User: Which surface of the target, an SgcJ/EcaC family oxidoreductase from Sphingomonadaceae, does this 65-residue minibinder cover?

Target: MMTDVTDAIHALLEAQEKAWQAGNAEAFSRTAAPDIVFTNVVGLFSVGRDPFEAQHRHIFATFYRGSSMRQTVERITCVRPDVVIVNTRTQVTGFGALPPAIVAHGDTLVTRLEQVLVQRDDGWRVGAFHNVVVHPDAAAATPPPVEGRLS

Starting binder: MADEEEDEESEEEEEEERILKALFFAYMRLINIAANNDGDDGDDEFIEELAAIAERILMKYYGLN

Co-folded model of the target and the binder:
Amino acid sequence: MMTDVTDAIHALLEAQEKAWQAGNAEAFSRTAAPDIVFTNVVGLFSVGRDPFEAQHRHIFATFYRGSSMRQTVERITCVRPDVVIVNTRTQVTGFGALPPAIVAHGDTLVTRLEQVLVQRDDGWRVGAFHNVVVHPDAAAATPPPVEGRLS
Amino acid sequence: MADEEEDEESEEEEEEERILKALFFAYMRLINIAANNDGDDGDDEFIEELAAIAERILMKYYGLN
Repeated sequence: MMTDVTDAIHALLEAQEKAWQAGNAEAFSRTAAPDIVFTNVVGLFSVGRDPFEAQHRHIFATFYRGSSMRQTVERITCVRPDVVIVNTRTQVTGFGALPPAIVAHGDTLVTRLEQVLVQRDDGWRVGAFHNVVVHPDAAAATPPPVEGRLS
Repeated sequence: MADEEEDEESEEEEEEERILKALFFAYMRLINIAANNDGDDGDDEFIEELAAIAERILMKYYGLN
């Protein structure tokens, strides 16, 4: 049960990484629900798979052309059996240029991505995709980890 | 004199950065508008043309073409 969900989530994240590496916005957006809610790293908001795909198609053709993206899972929260919140730390490398207003850690653009995944008849789909740049100065000020159990 | 020239160059760089940010933000908004098909056919073509112009300017400035 929990192992099956975790495997499906990692497979979805891997599909996103593979699509990014290929610059394939159609494959990237195939993971999305038709009514996906998208907030990008500069706060631009959209609803629907079409604008979600278009944004990625354009950025893959320009600033992020040739780049790779990797995701490290920081938390998986099962809200319901068919609704899961996935928080990842993303690292984008090999980008052509940084878009205006975006800050990177040297050669690596780091973000924290929150995705709300919903289970559909044909598998898990992304219902919400909310991305935030991790500013280098904020990362350096991170307090020490607090040991504890999940609430 | 040198301080004044450095201040003028800094002000020019800040203005250029503001312009490029505005162009990039407009570019992303134009992409969303075109993808949502919110206008009539004539408006859609105009919006797509504006997005393409913005993209070409950004790609040229950042050496992405």

Reply: It covers a largely nonpolar patch comprising the target's helix around Gln55 and His58, the neighbouring Val42 and Leu44, and loops carrying Phe63 and Pro100. All structures and effects on binding here are computational judgments from a model of the interface, not measurements. Each design adds a mutation to the template, the best binder so far.

User: Explain what aspartate in place of Asn65 does to binding.

Reply: It enhances predicted binding, and this design becomes the template. The binder's terminal asparagine only grazes target Arg65, and aspartate makes no lasting contact. Attraction between opposite charges may help, but the contacts don't establish that.

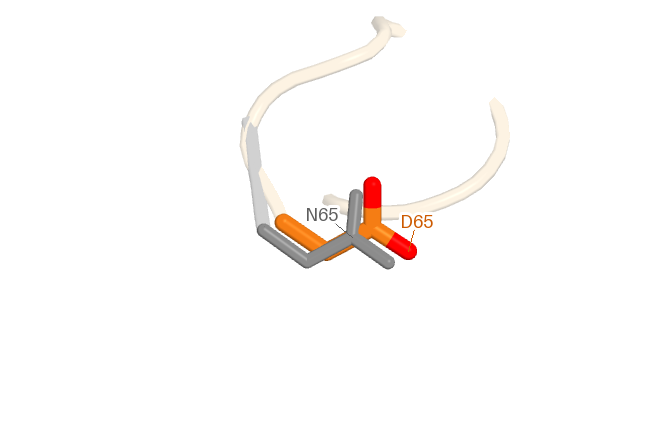
Aspartate (orange) replaces binder Asn65 (gray), with no target residue (blue elsewhere) near enough to draw. These views use one predicted model apiece and draw its polar contacts as dashes; only those that persist from model to model count as bonds in the text.

User: Does aspartate in place of Tyr62 reduce affinity?

Reply: Yes, predicted affinity falls sharply. The tyrosine, on the binder's second helix, rests against target Phe63, Ala97 and Pro100. Aspartate yields no reliable bound arrangement, probably because a small charged group suits this nonpolar patch poorly.

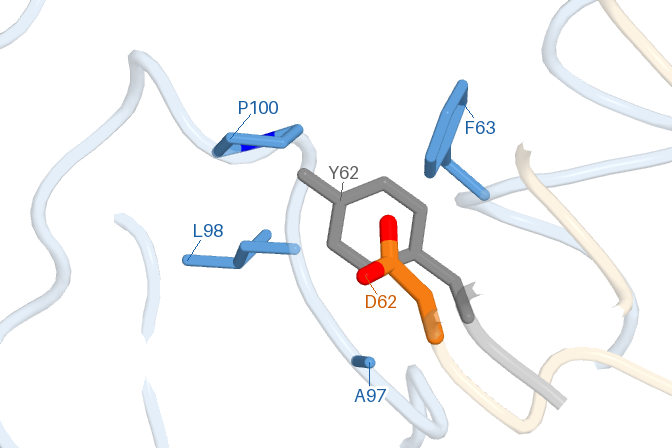
Aspartate replaces binder Tyr62 near target Phe63, Ala97, Leu98 and Pro100.

User: Is alanine in place of Leu64 worth synthesizing for tighter binding?

Reply: No, it is predicted to bind far worse. From the binder's tail, leucine touches target Thr62, Phe63, Gly96 and Ala97 and makes a backbone hydrogen bond to Arg65. Alanine holds none of these, suggesting that leucine's bulk anchors the tail.

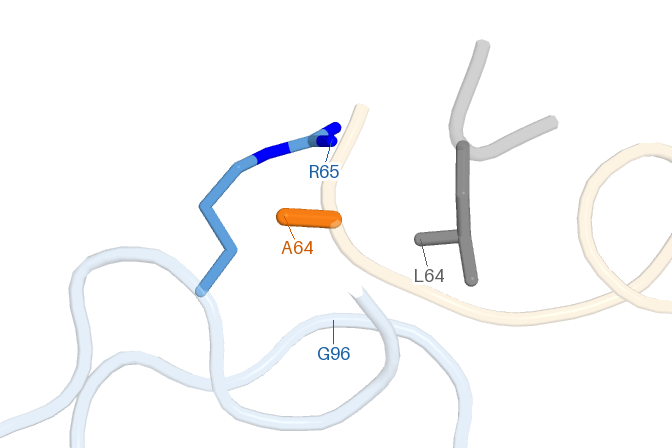
Alanine replaces binder Leu64 near target Arg65 and Gly96, with the old binder overlaid on the new pose.

User: Is phenylalanine in place of Tyr62 an improvement?

Reply: No, modelled binding is about the same, so the template keeps tyrosine. The ring still meets target Phe63, Ala97 and Pro100, although binder Lys21 loses Pro100. The hydroxyl appears dispensable.

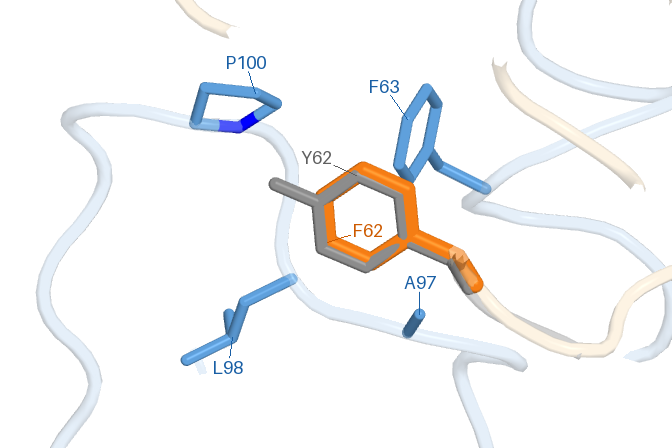
Phenylalanine replaces binder Tyr62 beside target Phe63, Ala97, Leu98 and Pro100.

User: Classify isoleucine in place of Leu58 as affinity-enhancing, affinity-reducing or neutral.

Reply: Strongly affinity-reducing, in the prediction. Either side chain touches target Phe63, but binder Lys21 and Phe25 lose target Ala101. Isoleucine branches next to the backbone, which may disturb how the binder's helices sit.

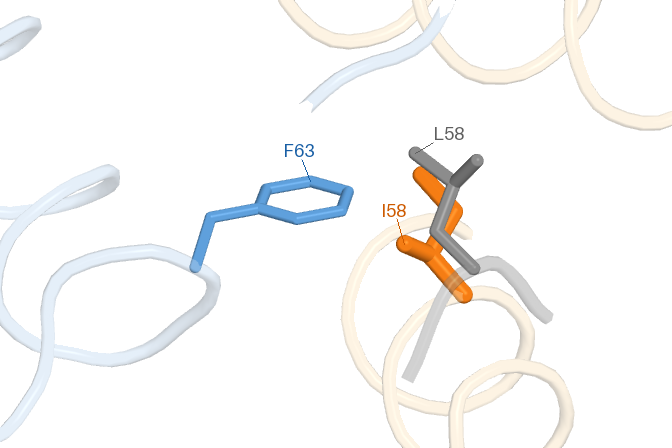
Isoleucine replaces binder Leu58 beside target Phe63.

User: Would asparagine in place of Ile31 bind any differently from the template?

Reply: Yes, it is expected to bind far more weakly. Isoleucine, on the binder's first helix, lies against target Ala54, Gln55 and His58. Asparagine keeps only His58, adding a hydrogen bond to it. Binder Arg29 gains target Leu44, but binder Met28 and Asn32 lose contacts with target Gln55. The gains apparently cannot offset the lost packing.

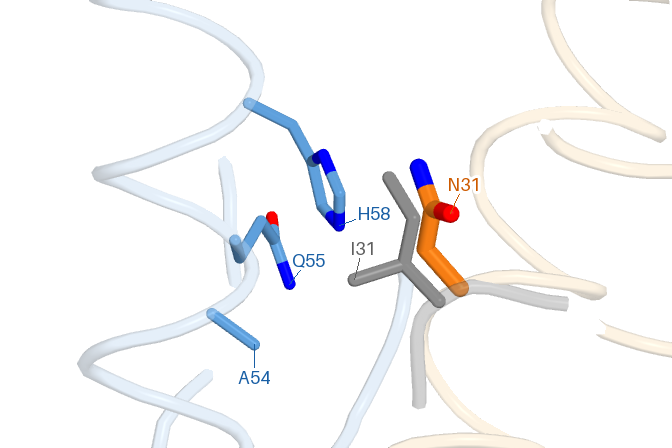
Asparagine replaces binder Ile31 beside target Ala54, Gln55 and His58.

User: What does lysine in place of Ile31 do to binding?

Reply: It severely impairs predicted binding. Isoleucine's fit against the target helix gives way to an uncertain placement of the binder. As with asparagine, a polar group seems unwelcome here.

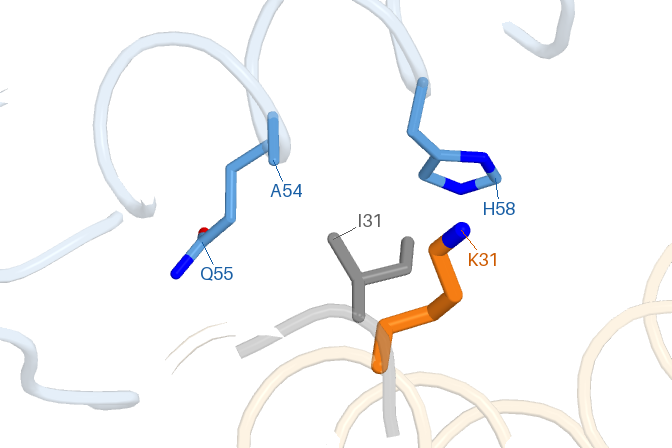
Lysine replaces binder Ile31 near target Ala54, Gln55 and His58.

User: Does leucine in place of Lys21 lower affinity?

Reply: Yes, computed affinity decreases. Both residues reach target Pro100 and Ala101 from the first helix, but neighbouring contacts shift. Target Val42 trades binder Met28 for Phe24, target Ala101 loses binder Phe25, and Met28 touches target Gln55 without its former backbone hydrogen bond. That rearrangement may be the cost.

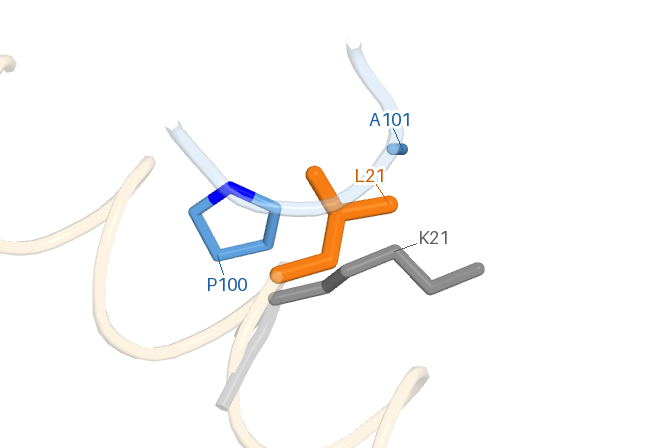
Leucine replaces binder Lys21 beside target Pro100 and Ala101.

User: For tighter binding, should I make the design with methionine in place of Leu58?

Reply: No, predicted binding is much worse. Leucine sits against target Phe63, whereas methionine leaves no dependable model of the complex. Taken with isoleucine, this suggests that shape matters here beyond being nonpolar.

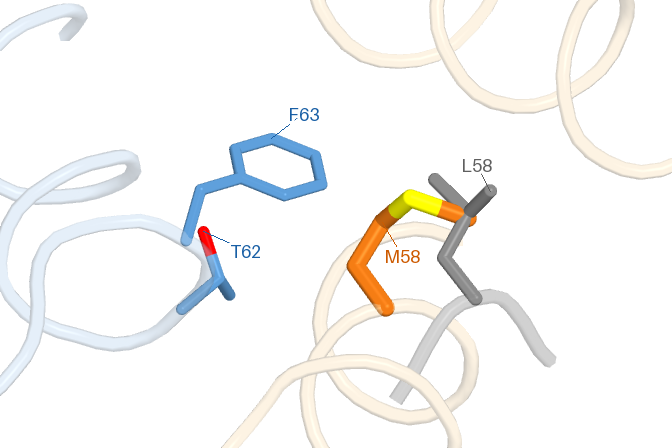
Methionine replaces binder Leu58 near target Thr62 and Phe63.

User: Does leucine in place of Phe24 improve binding?

Reply: No, it is a large predicted regression. The ring extends from the first helix to target Phe63, Pro99 and Pro100. With leucine the binder finds no convincing position, perhaps because aromatic and proline rings favor a flat partner.

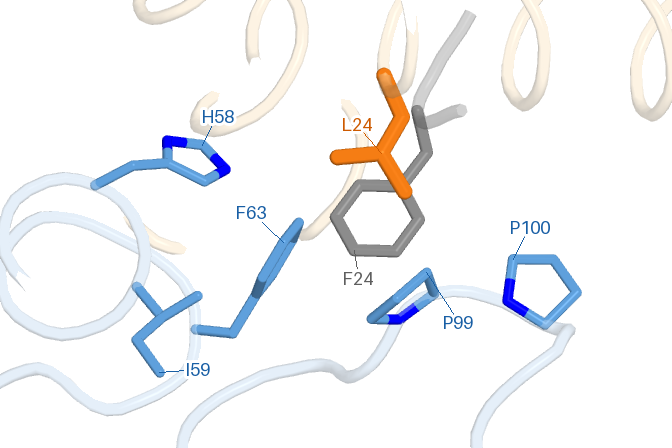
Leucine replaces binder Phe24 near target His58, Ile59, Phe63, Pro99 and Pro100.

User: How would you classify phenylalanine in place of Leu64?

Reply: As heavily reducing modelled affinity. Leucine nestles between the target loops bearing Phe63 and Ala97, while phenylalanine leaves the complex uncertain. The ring may be too bulky where alanine seems too small.

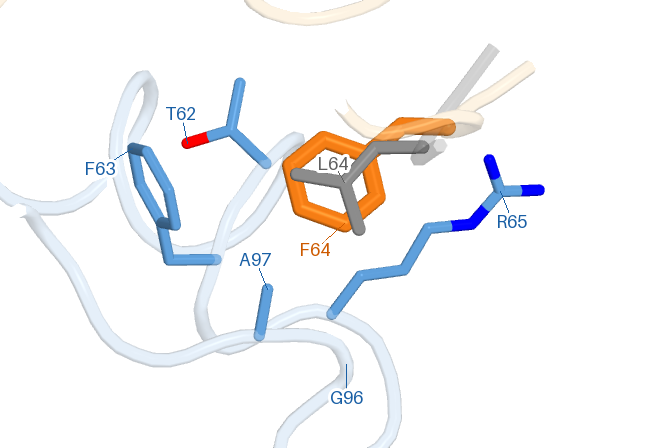
Phenylalanine replaces binder Leu64 near target Thr62, Phe63, Arg65, Gly96 and Ala97.

User: Would isoleucine in place of Phe24 change binding?

Reply: Yes, it is predicted to be far weaker, with no trustworthy bound structure. Like leucine, isoleucine is nonpolar but presumably cannot reproduce the ring's fit against target Phe63, Pro99 and Pro100.

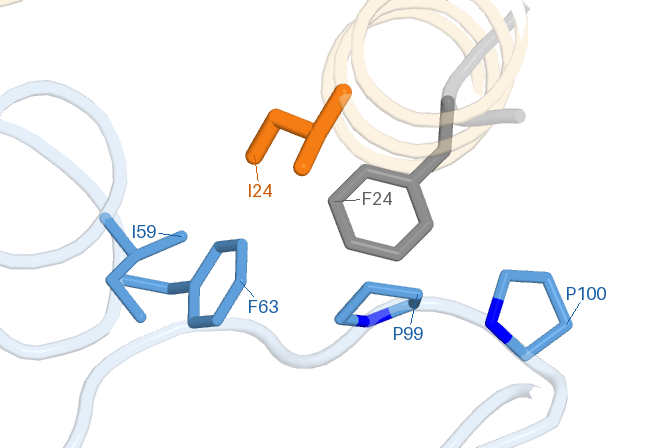
Isoleucine replaces binder Phe24 near target Ile59, Phe63, Pro99 and Pro100.

User: Explain the effect of proline in place of Phe24.

Reply: It greatly impairs computed binding, and the binder cannot be placed reliably. Proline removes the same aromatic ring and, lacking a backbone amide hydrogen, may also distort the first helix.

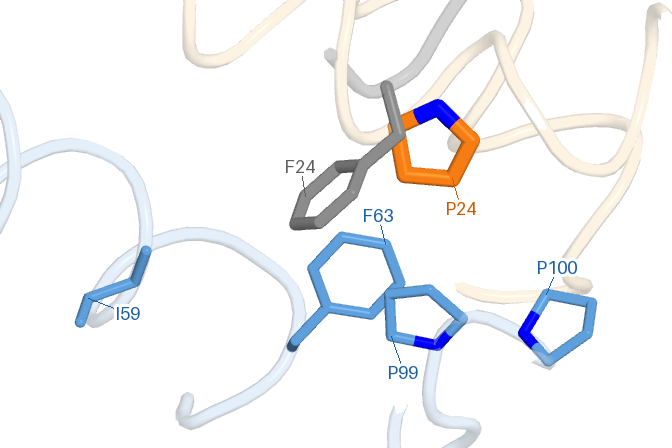
Proline replaces binder Phe24 near target Ile59, Phe63, Pro99 and Pro100.

User: Does histidine in place of Tyr27 reduce affinity?

Reply: Yes, predicted affinity drops steeply. Both residues touch and hydrogen-bond to target His58 from the first helix. Binder Glu55 gains packing against that target histidine, but binder Lys21 and Leu58 lose target Ala101 and Phe63, respectively. The smaller ring may fill the space less well, though the contacts don't fully explain the drop.

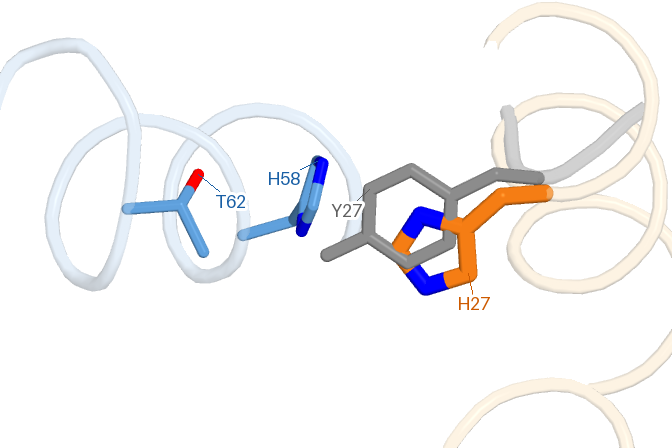
Histidine replaces binder Tyr27 beside target His58 and Thr62.

User: Is tryptophan in place of Tyr27 worth making for tighter binding?

Reply: Yes, likely: predicted binding improves, and this design becomes the template, retaining Asp65. Tryptophan gives up the hydrogen bond to target His58 but still lies against it, and also reaches Ile59, Thr62 and Phe63. Broader coverage apparently outweighs losing both that bond and binder Leu58's contact with target Phe63.

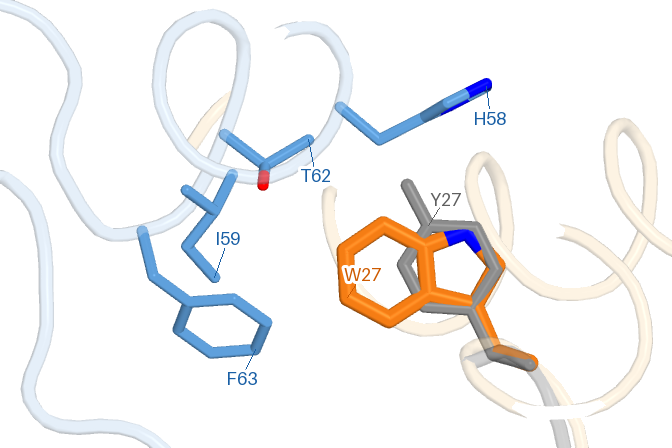
Tryptophan replaces binder Tyr27 beside target His58, Ile59, Thr62 and Phe63.

User: Does valine in place of Asp3 represent an improvement?

Reply: No, modelled binding is neither better nor worse, and the template stays. Neither residue, near the start of the first helix, engages the target consistently.

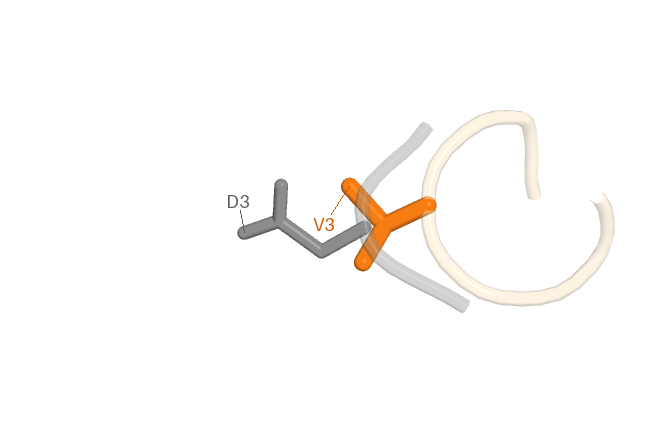
Valine replaces binder Asp3, with no target residue close enough to show.

User: Classify leucine in place of Met28.

Reply: Neutral for predicted affinity, so methionine stays. On the first helix, leucine keeps the contact with target Leu44 and the backbone hydrogen bond to Gln55. It no longer reaches target Val42, apparently at little cost.

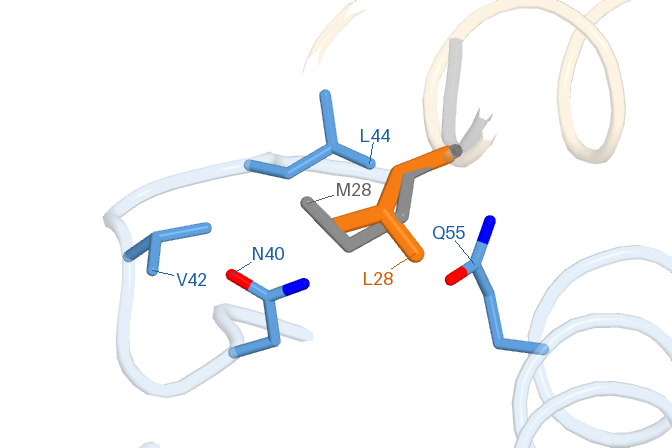
Leucine replaces binder Met28 near target Asn40, Val42, Leu44 and Gln55.

User: Which design is best overall?

Reply: The one with aspartate in place of Asn65 and tryptophan in place of Tyr27. It is predicted to bind far better than the start, with a confidently modelled interface.

Final binder: MADEEEDEESEEEEEEERILKALFFAWMRLINIAANNDGDDGDDEFIEELAAIAERILMKYYGLD

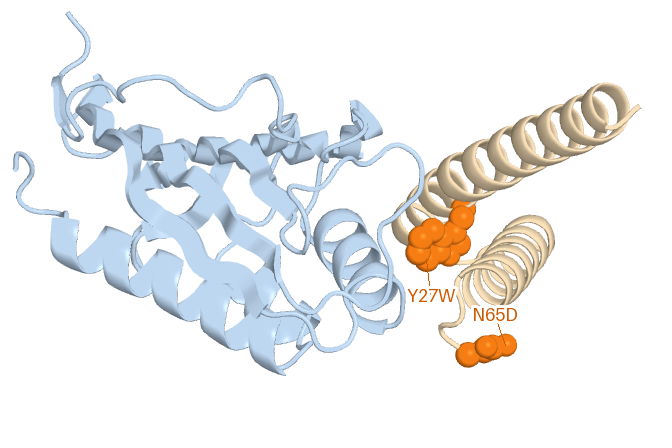
The final complex shows the target in pale blue and the binder in pale orange, with binder Trp27 and Asp65 as orange spheres.

User: What does this target want from a binder?

Reply: The predictions favor closely fitted nonpolar side chains around the target's His58, Phe63 and Pro100. On the binder, that means phenylalanine at 24, tryptophan at 27, tyrosine or phenylalanine at 62, isoleucine at 31 and leucine at 64. Leucine is also favored at 58, although its alternatives precede Trp27. Lysine is preferred to leucine at 21 and aspartate to asparagine at 65, while 28 accepts methionine or leucine.

The predictions argue against polar replacements at 31, aspartate at 62, removing the aromatic ring at 24, shrinking the one at 27, and reshaping the leucines at 58 and 64, even with other nonpolar residues.